# Substitutions in a minibinder against a Sphingomonas MmcQ/YjbR family protein

The site on this target, an MmcQ/YjbR family DNA-binding protein from Sphingomonas, posed a mixed chemical problem. Leucines, a proline and a tryptophan offered nonpolar surface, acidic side chains lay alongside them, and a glycine-rich tail presented little but backbone. A binder had to cover the greasy parts without depriving the polar groups of partners.

Target sequence: MSEWLDRVRETALLLPGAAEQGDGDDRAFCVEGKPFARVDGDALSVRTADGWTPVSVEGDVDWRLVEDAIARGWELTAPRDLLEAGGR

Starting minibinder, 71 residues: SIPELLRYLRGWSPEIVESIRRYLEVAARRMSPEQRRELYRRVAVVFRGSAGTPGWAIFKMVREIARDIRQ

All structures and binding outcomes described here were computed, and none was measured.

In the starting model, binder helix 2 ran across target L14 and P16, while helix 4 set W56 among nonpolar target residues and pointed basic side chains at target E67, D68 and E75. Binder loops met the target's tail.

## Step 1: P54W

Tighter binding to the target was computed for P54W. Proline in this binder loop had only grazed target L83, E84 and A85, whereas tryptophan lay against R80, L83 and E84. Binder W56 also gained a backbone hydrogen bond with target L83, although binder I16 lost contact with target L82. The broad indole probably helped by covering more surface in this setting. The substitution was kept.

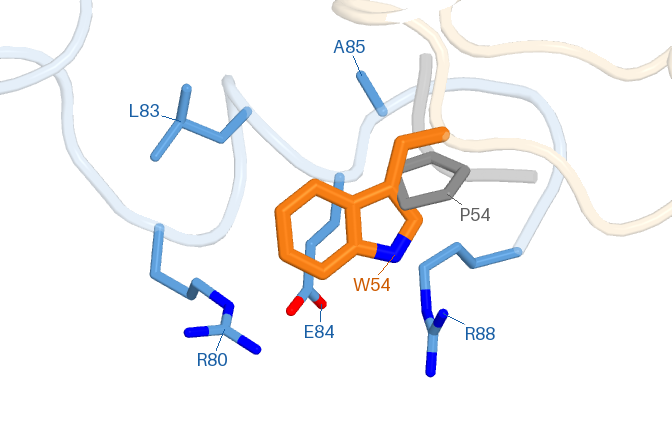
P54W beside target R80, L83 and E84, with the old side chain in gray, the new one in orange and target residues in blue. Only one of the repeated predictions is pictured each time, with dashes for its possible hydrogen bonds; the discussion ignores those that don't recur across predictions.

## Step 2: W54P/R67W

In the presence of W54P/R67W, predicted binding appeared diminished relative to the best design so far. Binder R67, on helix 4, had formed salt bridges with target E67 and D68 and a hydrogen bond to the backbone of target R64. Tryptophan rested on R64 and E67 without these polar interactions, while the restored proline gave up the loop packing of step 1. Either loss could have been responsible, and the pair was dropped.

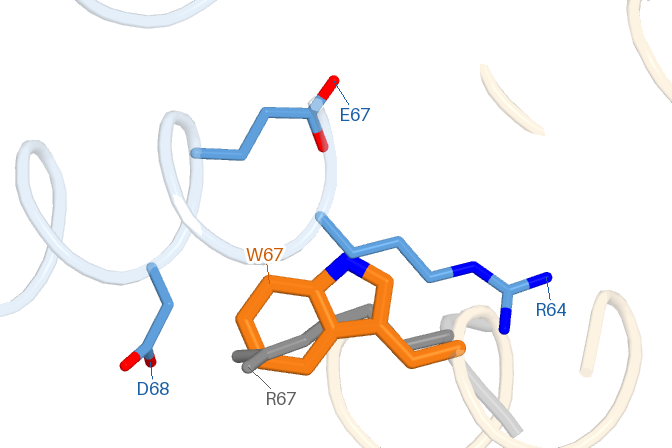
R67W near target R64, E67 and D68, with the old binder laid onto the new pose.

## Step 3: R22E/W56V/F59Y/R63K

With R22E/W56V/F59Y/R63K, predicted binding went down sharply. The variant could not be placed reliably, so only its former contacts were known. Binder R22 had contacted target L13 and L14, binder W56 and F59 had shared target L15 and P16, and binder R63 had paired with target D68. Shrinking W56, which also reached target A71, W74, E75 and L83, was one plausible cause among the four changes. None was retained.

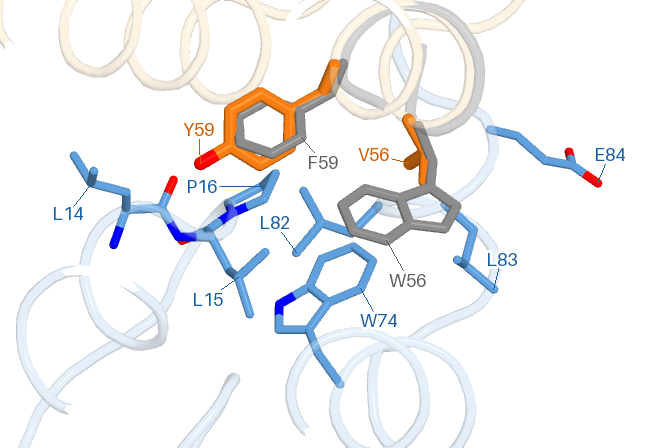
W56V and F59Y near target L15, P16, W74 and L83, with the variant laid onto the earlier design's pose.

## Step 4: Y23T/R70L

The computed result for Y23T/R70L was tighter binding. On binder helix 2, threonine only brushed target L14, where tyrosine had packed, and binder S19 gained a hydrogen bond to the L14 backbone. Binder I16 moved from target A85 to L82, while binder V26 and F59 lost contact with target L14 and P16, respectively. Position 70 on helix 4 had no lasting contact before or after. The smaller residue at 23 may have let helix 2 settle differently, though this step did not separate the substitutions. Both were carried forward.

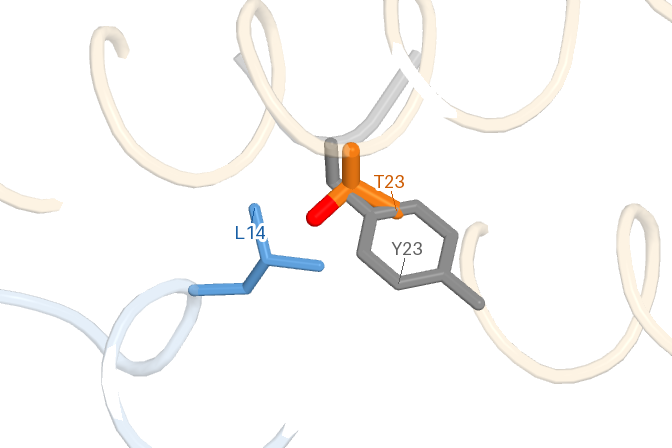
Y23T next to target L14.

## Step 5: W54P

With W54P alone, modelled binding appeared greatly diminished. The loop tryptophan had rested on target L83 and E84, and the proline variant had no dependable binding arrangement. This suggested that the design, as it then stood, relied on that packing. W54 stayed.

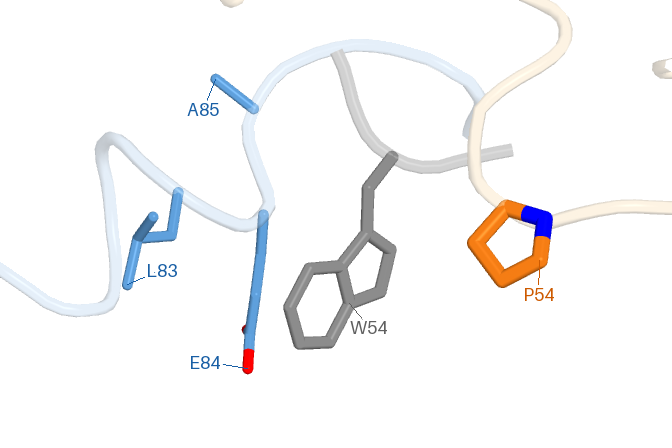
W54P near target L83, E84 and A85, with the variant superimposed on the earlier design's pose.

## Step 6: S19M/R63P/R67M/D68A

Expected binding fell steeply with S19M/R63P/R67M/D68A, and no trustworthy complex emerged. The substitutions removed the binder S19 hydroxyl near target L14, the charges of binder R63 and R67 at the target's acidic patch, and the salt bridge from binder D68 to target R64. Proline could also have distorted helix 4. The damage could not be assigned to any one change, and the set was discarded.

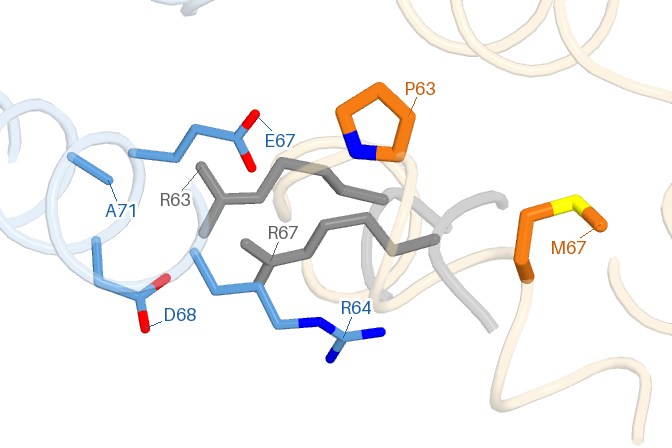
R67M and R63P near target R64, E67, D68 and A71, with the variant laid onto the earlier design's pose.

## Step 7: S19L

Much weaker binding was computed for S19L. Serine on binder helix 2 had sat against target P16 and hydrogen bonded to the backbone of target L14. A leucine side chain could not make that bond and may have been too large for the space, although the variant's uncertain placement left this an inference. Serine was retained.

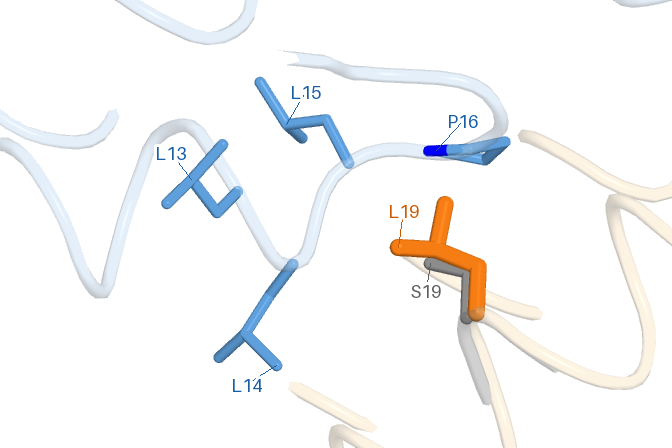
S19L near target L14 and P16, with the variant overlaid on the earlier design's pose.

## Step 8: T23Y

In the presence of T23Y, predicted binding appeared diminished. Tyrosine regained its packing on target L14, as did binder V26, and binder E15 and I16 picked up contacts with target G17 and A85. However, binder S19 lost its hydrogen bond to target L14, and binder E64 lost a salt bridge with target R64. These losses seemed to outweigh the gains. Because binder L70 was unchanged, the reversal supported a contribution from threonine itself in step 4, and T23 stayed.

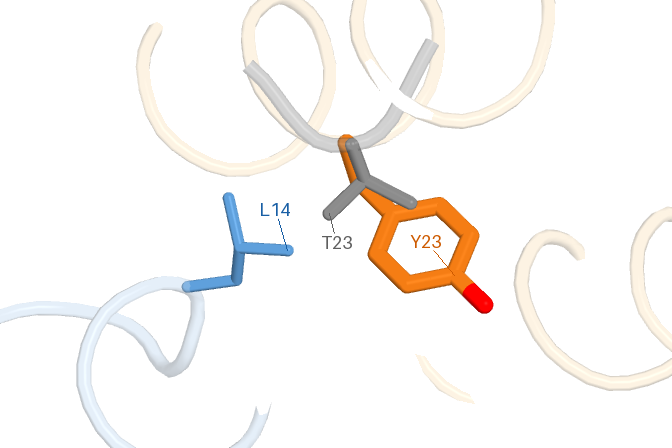
T23Y beside target L14.

## Step 9: I16H

With I16H, modelled binding dropped a long way. Isoleucine on binder helix 2 had lain against target P16 and L82. Histidine kept those contacts, reached target A85 and hydrogen bonded to the L82 backbone, while binder W12 traded packing on target G87 for a hydrogen bond to G86. Binder G55 lost its backbone bond with target A85, and binder R22 left target L14. A polar ring probably suited this nonpolar spot poorly and disturbed the surrounding fit. It was not kept.

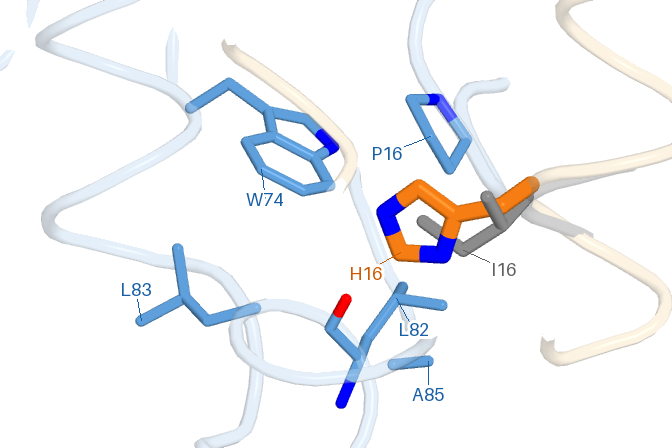
I16H among target P16, W74, L82 and A85.

## Step 10: W12H/T23Y/V26R/W54P

Far weaker binding was computed for W12H/T23Y/V26R/W54P. Binder H12 still covered target G86 and G87 and added a hydrogen bond to the G87 backbone, and R26 on binder helix 2 formed a salt bridge with target E10. Binder Y23 only skimmed target L14, and P54 made glancing contact where tryptophan had packed. Binder S13 also lost target A85, and binder E64 its bridge to target R64. Two of these reversals had already been unfavorable alone, and the new polar contacts evidently did not compensate. All four were dropped.

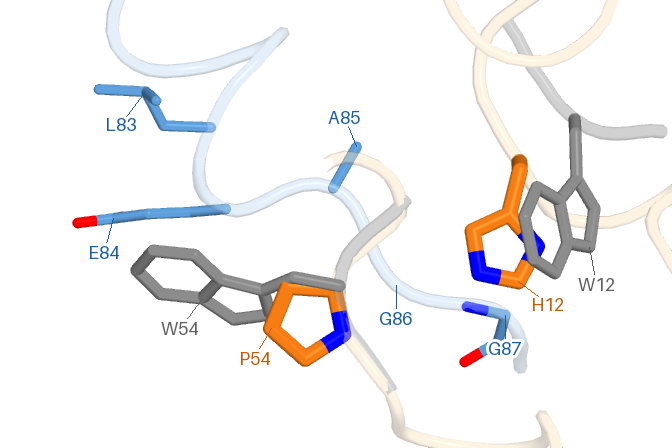
W12H and W54P along target L83, E84, A85, G86 and G87.

## Step 11: R22H

With R22H present, predicted binding appeared severely reduced. Arginine on binder helix 2 had leaned on target L14 and, in some models, reached the backbone of target L13. The shorter, mostly neutral histidine may have lacked that reach, but there was no reliable complex to confirm it. R22 remained.

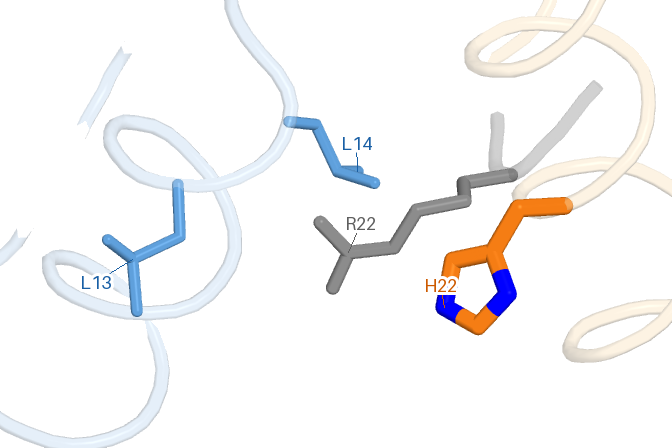
R22H near target L13 and L14, with the variant placed on the earlier design's pose.

## Step 12: R67F

Computed binding went down greatly with R67F. Phenylalanine on binder helix 4 packed against target W63, R64 and E67 and removed a positive charge from beside R64, but it forfeited the salt bridges with target E67 and D68. As with tryptophan in step 2, aromatic packing seemed a poor exchange for charge pairing at this acidic patch. Arginine was kept.

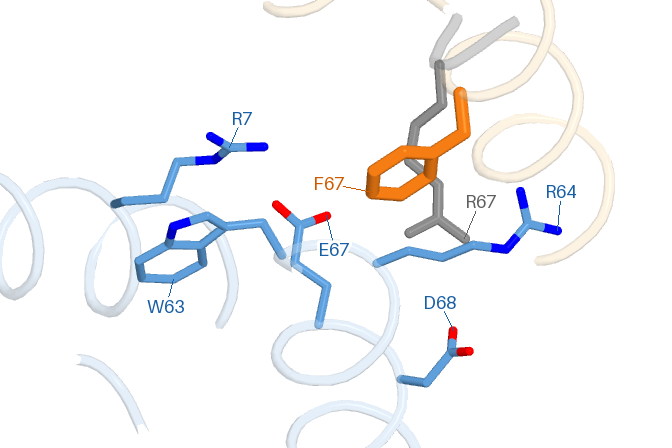
R67F facing target W63, R64, E67 and D68.

## Step 13: W12F/T53I/W54P/M61Q

Tighter binding was computed for W12F/T53I/W54P/M61Q. In the binder loops, F12 covered target G86 and G87 as tryptophan had, I53 remained at the fringe of those glycines, and P54 packed on target E84 but no longer on L83. Position 61 on helix 4 made no consistent contact with either side chain. Binder R63 gained packing on target E67 and a hydrogen bond to its backbone, while binder S13 lost target A85.

The contacts did not clearly explain the gain, and no single substitution could be credited. Since W54P had been very costly in step 5, the value of that tryptophan apparently depended on the rest of the binder. All four substitutions entered the best design so far.

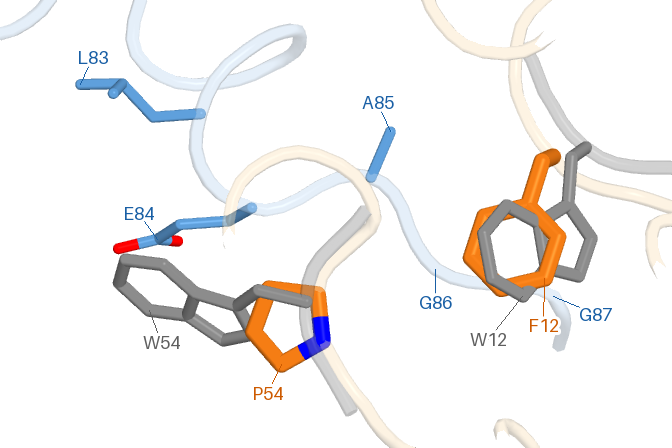
W54P and W12F along target L83, E84, G86 and G87.

## Step 14: S13P

In the presence of S13P, modelled binding appeared enhanced. Serine in the binder loop before helix 2 had scarcely reached target L82, whereas proline nestled against L82 and A85. Its nonpolar ring probably matched those side chains better and may also have stiffened the loop. The substitution was carried forward.

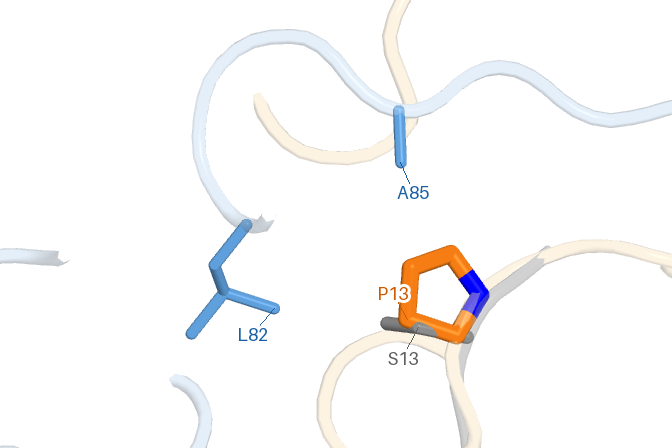
S13P beside target L82 and A85.

## Step 15: R67K

With R67K, predicted binding fell sharply. Lysine preserved the salt bridge with target D68 but lost the one with E67, along with the packing and backbone hydrogen bond at target R64. Elsewhere, binder F59 gained target P16 and binder E15 lost target L82. Positive charge alone seemed insufficient, probably because arginine's broad guanidinium group could engage several partners at once. R67 stayed.

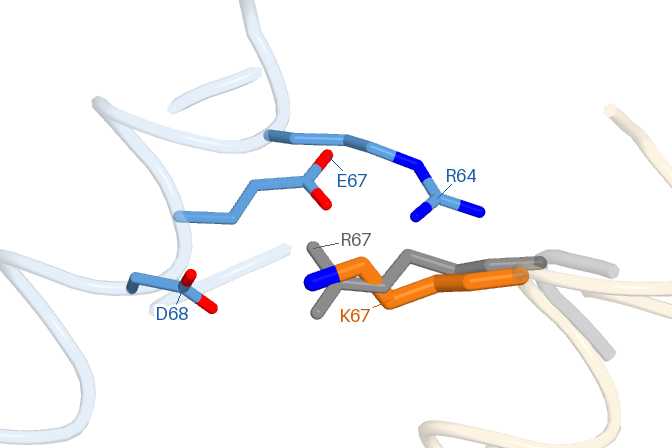
R67K opposite target R64, E67 and D68.

## Step 16: W56F

Weaker binding was computed for W56F. Phenylalanine on binder helix 4 still contacted target L15, P16, W74 and E75, but it no longer reached A71 or L83 and could not hydrogen bond to E75. New packing of binder F59 on target L14 did not make up the difference. The indole's size and its NH group both plausibly mattered, and W56 was retained.

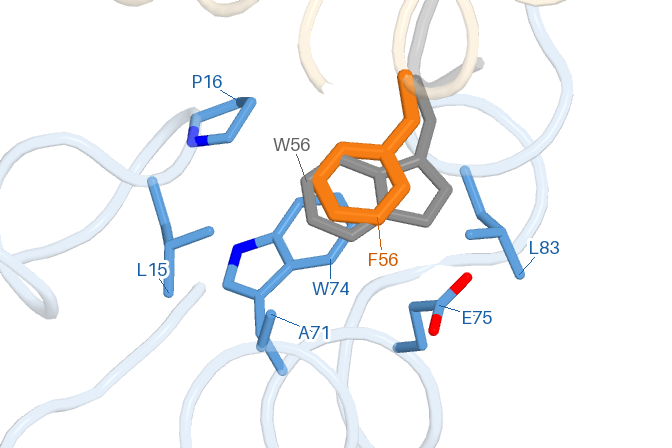
W56F among target L15, P16, A71, W74, E75 and L83.

## The resulting design

The best design overall came from step 14 and was predicted to bind far better than the start, with a confidently modelled interface. It carried W12F/S13P/Y23T/T53I/M61Q/R70L, position 54 having returned to proline.

Final sequence: SIPELLRYLRGFPPEIVESIRRTLEVAARRMSPEQRRELYRRVAVVFRGSAGIPGWAIFKQVREIARDILQ

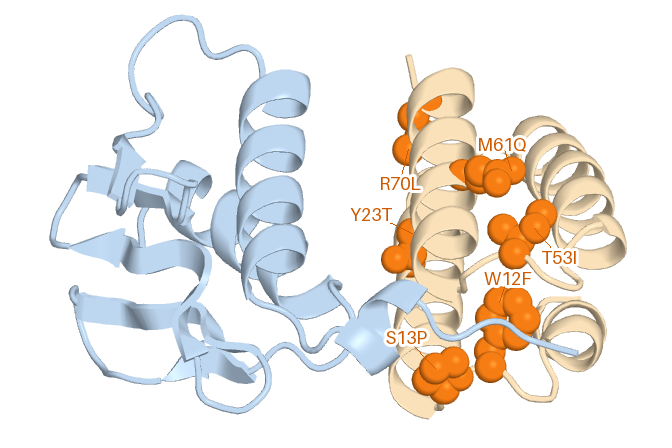
The whole final complex, with the target in pale blue, the binder in pale orange and side chains that differ from the start as orange spheres.

## What the predictions favored

On binder helix 4, the predictions favored tryptophan at 56, spanning the target surface from L15 and P16 to W74 and L83, and arginine at 67 against target E67 and D68. Binder G55, F59, K60 and R63 added backbone, nonpolar and ionic contacts, though none was tested alone. On helix 2, they favored nonpolar isoleucine at 16, a small hydrogen bond donor at 19, arginine at 22 and threonine over tyrosine at 23. In the binder loops, proline at 13 suited target L82 and A85, an aromatic ring at 12 covered the target's tail glycines, and the preference at 54 depended on context.

The predictions argued against lysine or an aromatic residue at binder position 67, a smaller side chain at 56, bulk at 19 and histidine at 16 or 22. They also argued against adding contacts at the expense of the hydrogen bonds from binder S19 and G55 to the target's backbone.